# Tuning a minibinder against yeast ketol-acid reductoisomerase

The target is the N-terminal Rossmann domain of mitochondrial ketol-acid reductoisomerase (KARI) from Saccharomyces cerevisiae.

Target sequence: VETVYERADWPREKLLDYFKNDTFALIGYGSQGYGQGLNLRDNGLNVIIGVRKDGASWKAAIEDGWVPGKNLFTVEDAIKRGSYVMNLLSDAAQSETWPAIKPLLTKGKTLYFSHGFSPVFKDLTHVEPPKDLDVILVAPKGSGRTVRSLFKEGRGINSSYAVWNDVTGKAHEKAQALAVAIGSGYVYQT

Starting minibinder: MTLEEKVKKLSLDQMKEVMKQGLKYLFGFDSDKEADDYYKKNYKDMSDEEIKEMFERLAKSVYNDEDGDYGDYITKEEFEEAVDKALNK

In silico complex, binder last:
Amino acid sequence: VETVYERADWPREKLLDYFKNDTFALIGYGSQGYGQGLNLRDNGLNVIIGVRKDGASWKAAIEDGWVPGKNLFTVEDAIKRGSYVMNLLSDAAQSETWPAIKPLLTKGKTLYFSHGFSPVFKDLTHVEPPKDLDVILVAPKGSGRTVRSLFKEGRGINSSYAVWNDVTGKAHEKAQALAVAIGSGYVYQT
Amino acid sequence: MTLEEKVKKLSLDQMKEVMKQGLKYLFGFDSDKEADDYYKKNYKDMSDEEIKEMFERLAKSVYNDEDGDYGDYITKEEFEEAVDKALNK
Repeated sequence: VETVYERADWPREKLLDYFKNDTFALIGYGSQGYGQGLNLRDNGLNVIIGVRKDGASWKAAIEDGWVPGKNLFTVEDAIKRGSYVMNLLSDAAQSETWPAIKPLLTKGKTLYFSHGFSPVFKDLTHVEPPKDLDVILVAPKGSGRTVRSLFKEGRGINSSYAVWNDVTGKAHEKAQALAVAIGSGYVYQT
Repeated sequence: MTLEEKVKKLSLDQMKEVMKQGLKYLFGFDSDKEADDYYKKNYKDMSDEEIKEMFERLAKSVYNDEDGDYGDYITKEEFEEAVDKALNK
């Protein structure tokens, strides 16, 4: 019963035009940050990585061609620069760090998650999604490694999307477009 | 002792110390004082029970080590080291 969207609905040229004024700040460079980040970069979109400086993820990002001061930043600096804040930290880390990240989510940004709706909203009885931002979910049906490998093969992983909050009236379209941009083949709403 | 057994022995204050170490890594603070100040500023409205629940979920995720994503906040090795340090305080 759910509408199915597909990668062919968003060719690269359309994605580039749609997101031409946007910066995707990927917070975390684990499995999903690796897969989604490299796919966004390969699509020619403006993507930056936000991770702790000089740690393992920072070094891994450098090995993958992310450049400190250009498209590799600390968490705080990346969030400040991003029009989309893609919180790809682990579910537990999302919950534990939410009080520190929430104040950085200024007006006009779009908040994005990938691991179902973030446990931070389910696990904290007093925490609700920000009411003043678009909040979207795109959940690939596989690991970040698989997200990356299928994209490189010219295919796409299947993904679901959901809209938790839509203040702009465009959150559904944003989620659909971004799902394709990160490498999805078929995208369905849940 | 297993990591799980060590975690069960932590007091709430020791759990907070482990969480502060994670924040220190995440944001690149140079000192424990910076991490303490950041924690006080941003976590002041969380109850002790909420902090305990949050920490326990983090610990469970570290035990399971799914996808290797924990290294963006605190690695499994860093978590174990922080727990050992907190217990030996």

Every structure and outcome here is a computed prediction, and none has been tested experimentally.

## Round 1: M46->D

The binder's M46 sits in a loop and rests against the target's P99. Per the model, M46->D probably lowers affinity. The variant cannot be placed reliably on the target, perhaps because a short, charged aspartate makes a poor cover for a nonpolar proline ring. The starting sequence remains the working design.

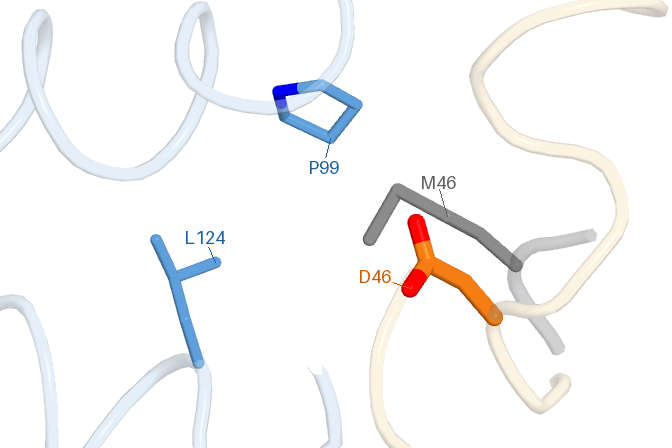
M46->D near the target's P99 and L124, with the old side chain in gray, the new one in orange and target residues in blue. Dashes in these pictures mark polar contacts in a single prediction; the text goes by what most predictions agree on, which may be fewer bonds.

## Round 2: Y38->W/R57->A

Y38, on the binder's helix 3, lies against the target's A100 and hydrogen-bonds to its backbone. The binder's R57, on helix 4, grazes the target's A92. Predicted binding diminishes, and the pair is dropped. The pose is uncertain. Tryptophan adds bulk and lacks tyrosine's hydroxyl, while alanine removes a charge, so either could be responsible.

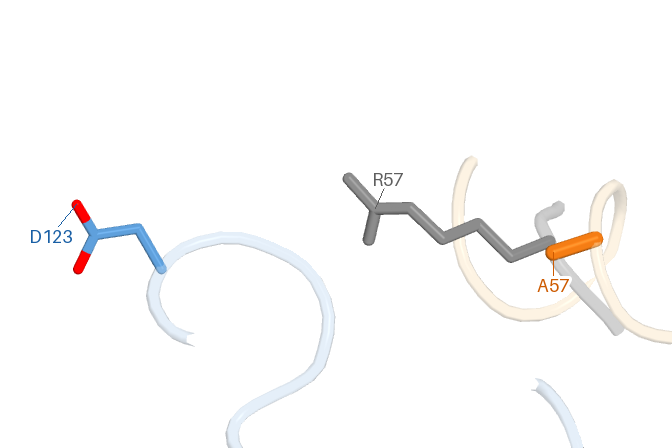
R57->A, shown with the target's D123.

## Round 3: F27->Y

F27, on the binder's helix 2, nestles against the target's V75, E76 and A100. The variant is predicted to bind far less strongly than the working design and is set aside. No dependable pose emerges. Since tyrosine adds only a hydroxyl, this largely nonpolar spot may lack room or a hydrogen-bond partner for it.

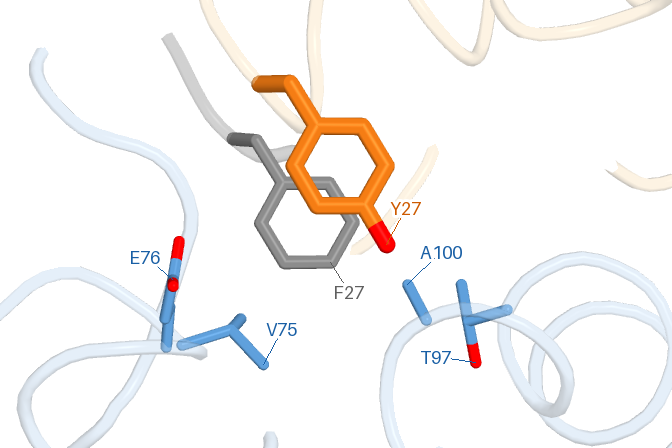
F27->Y beside the target's V75, E76, T97 and A100.

## Round 4: M54->W

Here the swap is at the binder's M54, which reaches from helix 4 to the target's S95 and E96. Computed binding is diminished, so methionine stays. The variant's position is unresolved, but a large, rigid indole plausibly fits this helical surface less well than a flexible chain.

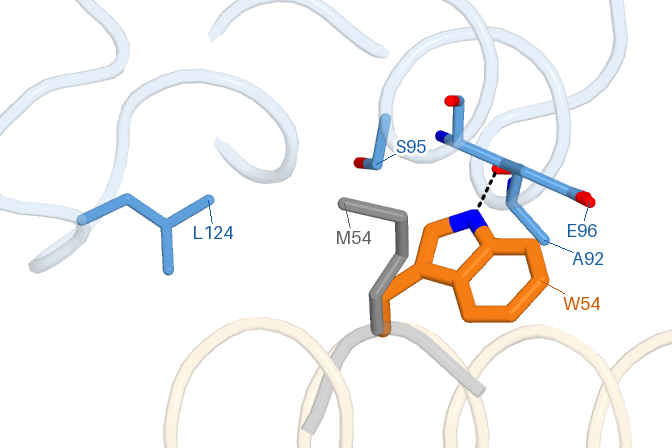
M54->W with the target's A92, S95, E96 and L124.

## Round 5: L23->S/Y38->F

On the binder, helix 2's L23 skims the target's A100, whose backbone hydrogen-bonds to Y38. According to the model, the pair probably lowers affinity sharply, and neither swap is kept. The complex has no trustworthy arrangement. Serine gives up nonpolar bulk and phenylalanine gives up a hydroxyl, and this round cannot separate those effects.

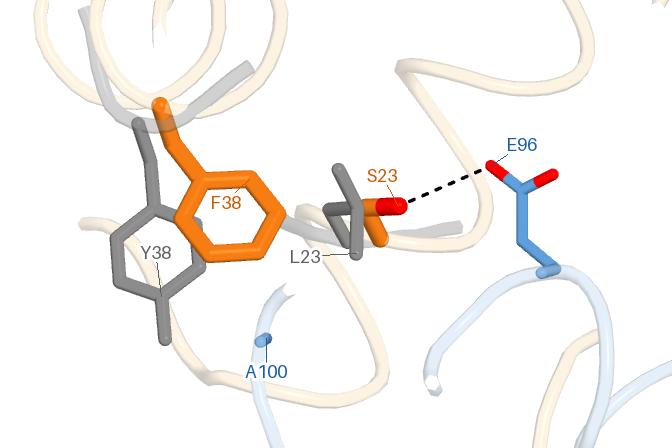
L23->S/Y38->F near the target's E96 and A100.

## Round 6: S61->A

The binder's S61, on helix 4, just reaches the target's A92. With alanine, predicted binding is roughly preserved, and the working design stays as it is. A61 makes the same faint contact, suggesting that the serine hydroxyl contributes little.

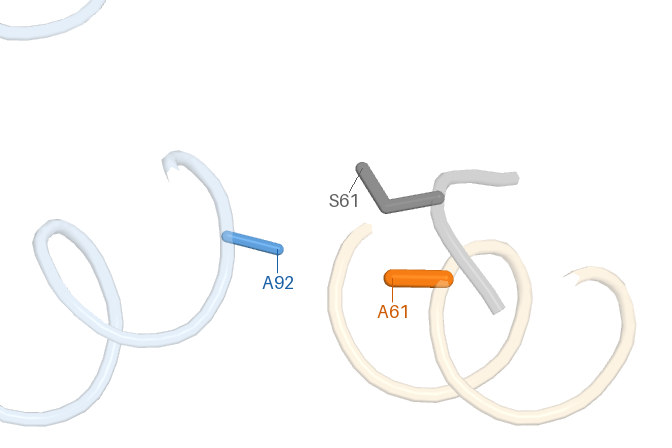
S61->A next to the target's A92.

## Round 7: L26->Q/D72->S

The binder's L26, on helix 2, covers the target's V75 and T97. Its D72, on helix 5, lies along the target's G28 and Y29, hydrogen-bonding to S57 and the backbone of Y29 and G30. In the prediction, this variant binds far less strongly than the working design, so it is discarded. No clear pose is found. Burying a polar glutamine could be costly, as could losing a carboxylate well suited to backbone NH groups.

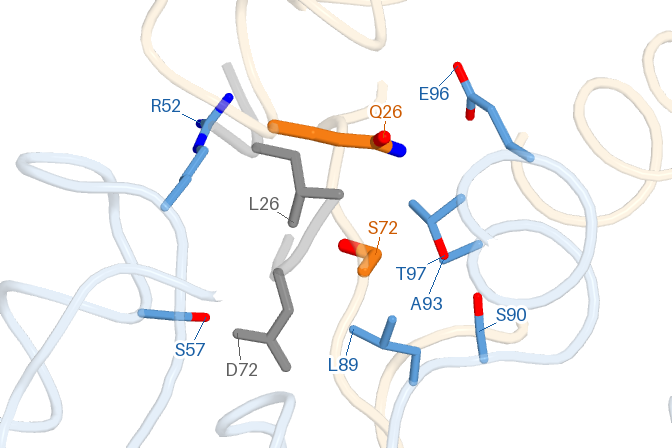
L26->Q/D72->S among the target's R52, S57, L89, S90, A93, E96 and T97.

## Round 8: M19->H/Y73->K

This round examines the binder's M19, which touches the target's E96 from helix 2, and Y73, on helix 5. That tyrosine spreads over the target's A93, E96 and T97 while its backbone bonds to R52. Modelled binding is diminished, and both originals stay. The placement is unreliable. Lysine might seem a good partner for E96, but it lacks the ring's broad face, and histidine could also be at fault.

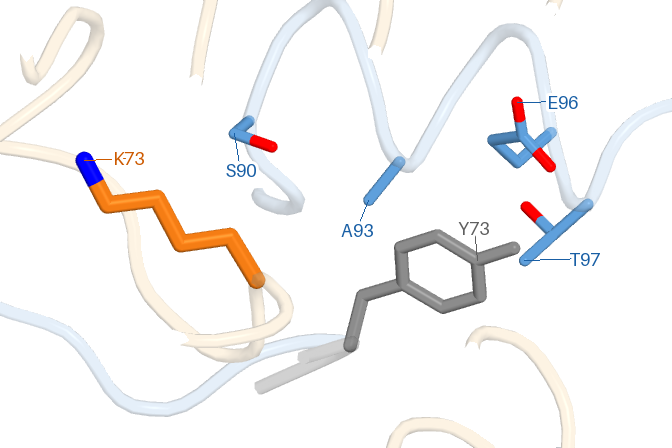
Y73->K with the target's S90, A93, E96 and T97.

## Round 9: D69->N/T75->E

The binder's D69, on helix 5, touches the target's S90 and hydrogen-bonds to the backbone of S31. The binder's loop residue T75 brushes the target's R52. Per the model, these swaps probably lower affinity, and they are not adopted. N69 still touches S90 but bonds to the target's L88 backbone instead, while E75 bonds to the target's A56 backbone. These contacts do not explain the decline.

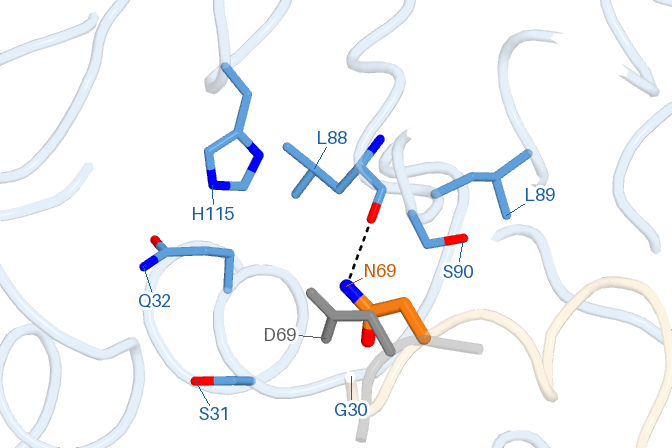
D69->N amid the target's G30, S31, Q32, L88, L89, S90 and H115.

## Round 10: R57->A/I74->V

The binder's R57 lightly contacts the target's A92, and its loop residue I74 lightly contacts R52. Predicted binding diminishes, leaving the working design unchanged. The variant has no settled pose, which such faint contacts hardly explain. R57->A also featured in round 2, hinting that the arginine matters, but neither round isolates it.

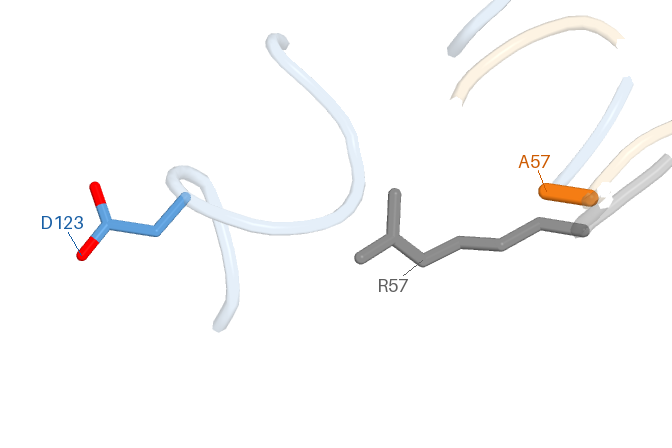
R57->A in relation to the target's D123.

## Round 11: L58->M

L58, on the binder's helix 4, leans on the target's A92 and E96. The variant is predicted to bind far more strongly and becomes the working design.

M58 stays against E96 and adds a hydrogen bond to it through its own backbone. Elsewhere, the binder's Y70 gains a hydrogen bond to E96, and the backbone of G71 gains one to the target's R52. The binder's D69 and D72 lose their hold on the target's G28, G30 and S31. Unbranched methionine may let the binder settle differently around E96, with effects well beyond the swapped residue.

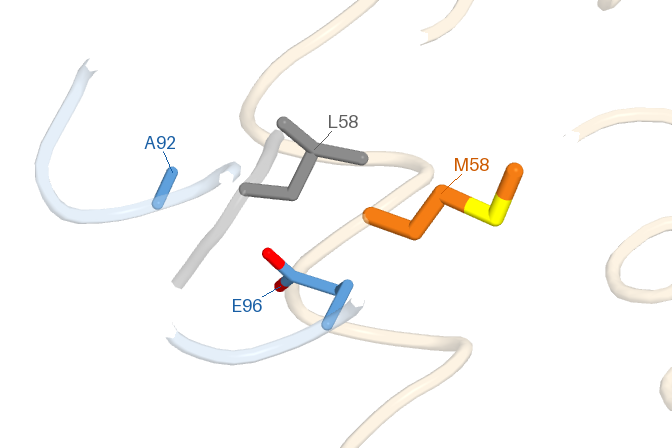
L58->M beside the target's A92 and E96.

## Round 12: L23->Q/F27->Y

Here the binder's L23 grazes the target's A100, and its F27 sits against E76, A100 and L104. Computed binding is greatly diminished, so the pair is dropped. No convincing pose remains. Both swaps put polar groups by a mostly nonpolar patch. Given round 3, F27->Y could suffice to explain the loss, leaving glutamine's share unknown.

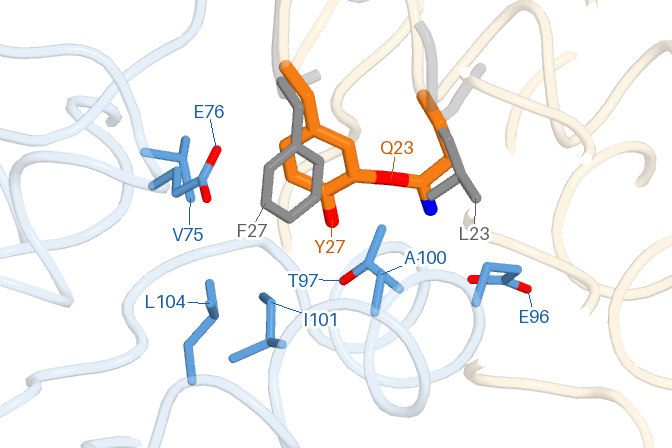
L23->Q/F27->Y laid onto the earlier design's pose, with the target's V75, E76, E96, T97, A100, I101 and L104.

## Round 13: G28->S

The binder's G28, in the loop after helix 2, makes no lasting contact with the target. The model indicates that G28->S probably boosts affinity, and the swap joins M58 in the working design. S28 touches the target's K53 and hydrogen-bonds to its backbone, while the binder's F27 gains contact with the target's I101. A small polar side chain seems to anchor the loop where glycine offered no grip.

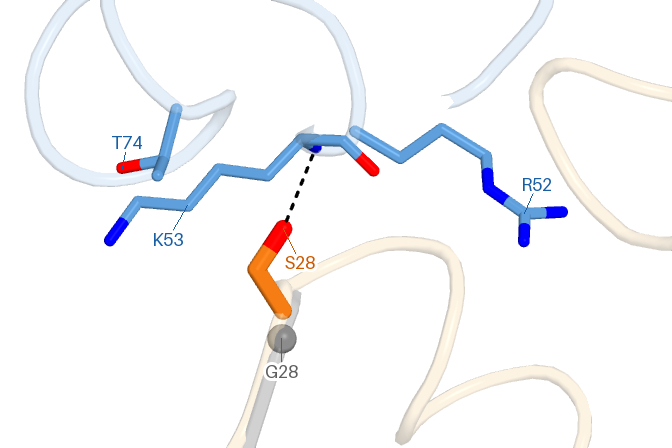
G28->S near the target's R52, K53 and T74.

## Round 14: Y38->T/M54->F

The binder's Y38 still bonds to the target's A100 backbone, and M54 now touches the target's E96, P99 and L124. Predicted binding is much diminished, and neither swap is retained.

T38 makes no stable contact, and F54 keeps only E96. The binder's N42 picks up P99 and A100, but F27 loses the target's V75 and I101, and S28 loses its bond to K53. Threonine is probably too short, and phenylalanine may fit poorly, as tryptophan seemed to in round 4. Either could drive the result.

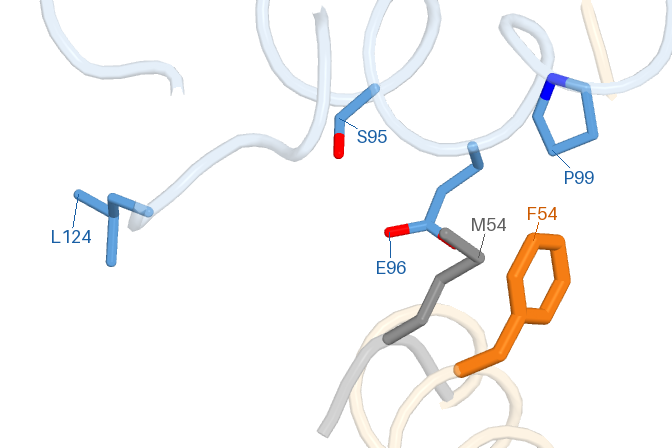
M54->F with the target's S95, E96, P99 and L124.

## Round 15: N42->G/S61->Y

The binder's N42, on helix 3, skims the target's P99 and P103, while S61 skims A92 and E96. The variant appears, in the model, to bind more strongly than the working design, and both swaps are carried forward.

Y61 lies firmly against A92 and E96, while G42 only brushes P99. The binder's L23 closes in on the target's A100. Y38 leaves A100 to hydrogen-bond with the target's E76 and touch L104, and F27 loses I101. The new ring may fill space that serine and alanine leave empty, though glycine could also help by allowing helix 3 to shift.

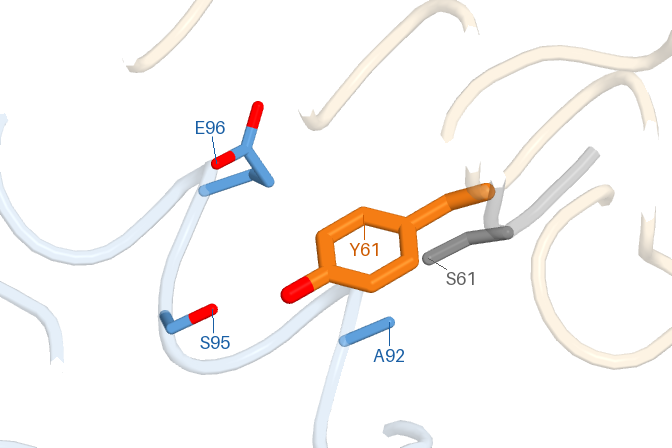
S61->Y beside the target's A92, S95 and E96.

## Round 16: L23->S

This swap is at the binder's L23, now seated against the target's A100. Modelled binding is greatly diminished by it, so leucine stays. The pose becomes uncertain. Small, polar serine probably cannot cover the alanine, and losing leucine may also loosen the binder's own core. This swap could therefore account for round 5 by itself, albeit in a different background.

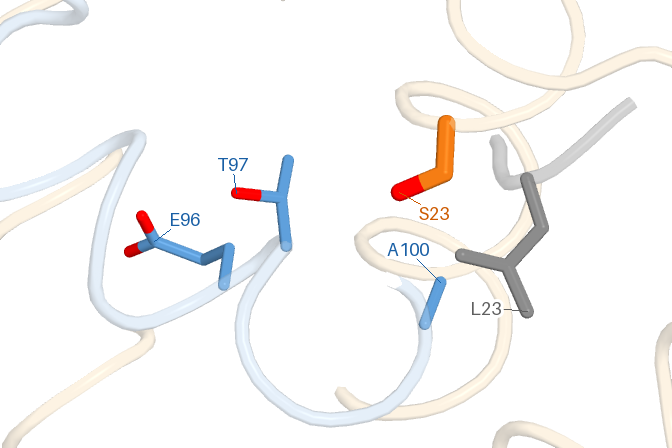
L23->S near the target's E96, T97 and A100.

## Round 17: L23->T

The binder's L23 again starts against the target's A100. Per the model, L23->T probably lowers affinity substantially, and it is not kept. T23 has no consistent target contact, and the binder's M58 loses its backbone bond to E96. Together with the serine and glutamine variants, this suggests that the position needs both reach and a nonpolar side chain.

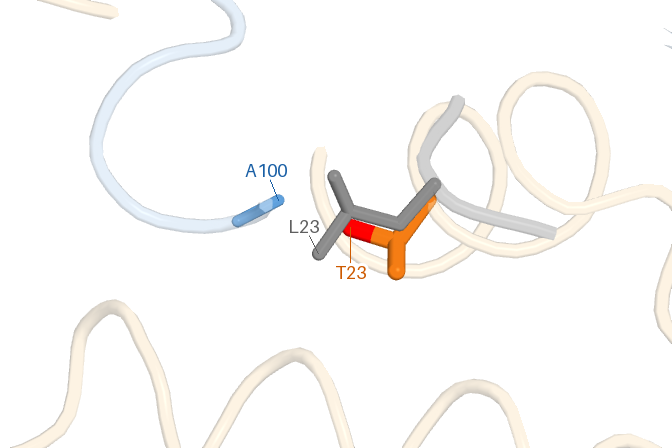
L23->T next to the target's A100.

## What this target wants from a binder

The best design is the one from round 15, carrying G28->S/N42->G/L58->M/S61->Y. It has a confidently modelled interface and is predicted to bind far more strongly than the start.

Final sequence: MTLEEKVKKLSLDQMKEVMKQGLKYLFSFDSDKEADDYYKKGYKDMSDEEIKEMFERMAKYVYNDEDGDYGDYITKEEFEEAVDKALNK

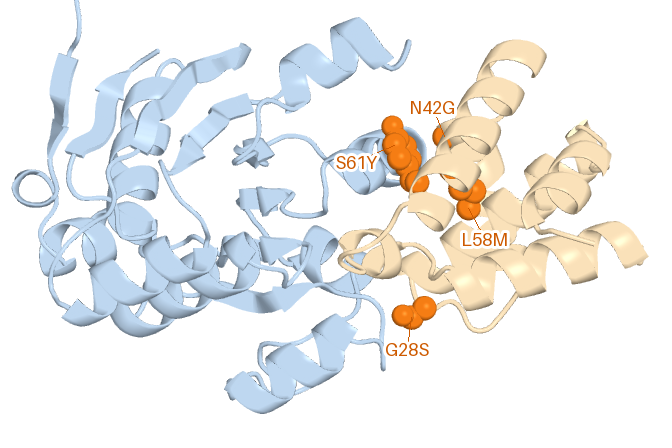
The final complex, with the target in pale blue, the binder in pale orange and side chains that differ from the start as orange spheres.

The predictions favor nonpolar cover for the target's V75, T97, A100 and L104, supplied by the binder's L23, L26 and F27. They also favor surrounding the target's E96 with flexible methionines at binder positions 54 and 58, tyrosines at 43, 61, 70 and 73, and a salt bridge from R57. Of this second group, only 54 and 58 have single swaps supporting the choice.

Polar contacts complete the modelled interface. The target's R52 pairs with the binder's E78 and the backbone of G71 and Y73. The binder's S28, Y38, E50 and D72 hydrogen-bond to the target's K53 backbone, E76, H126 and S57, respectively.

The predictions argue against small polar residues at binder position 23, tyrosine at 27, aspartate at 46 and tryptophan at 54. Replacing L26, Y38, R57, D72 or Y73 also looks risky, although those swaps appear only in pairs.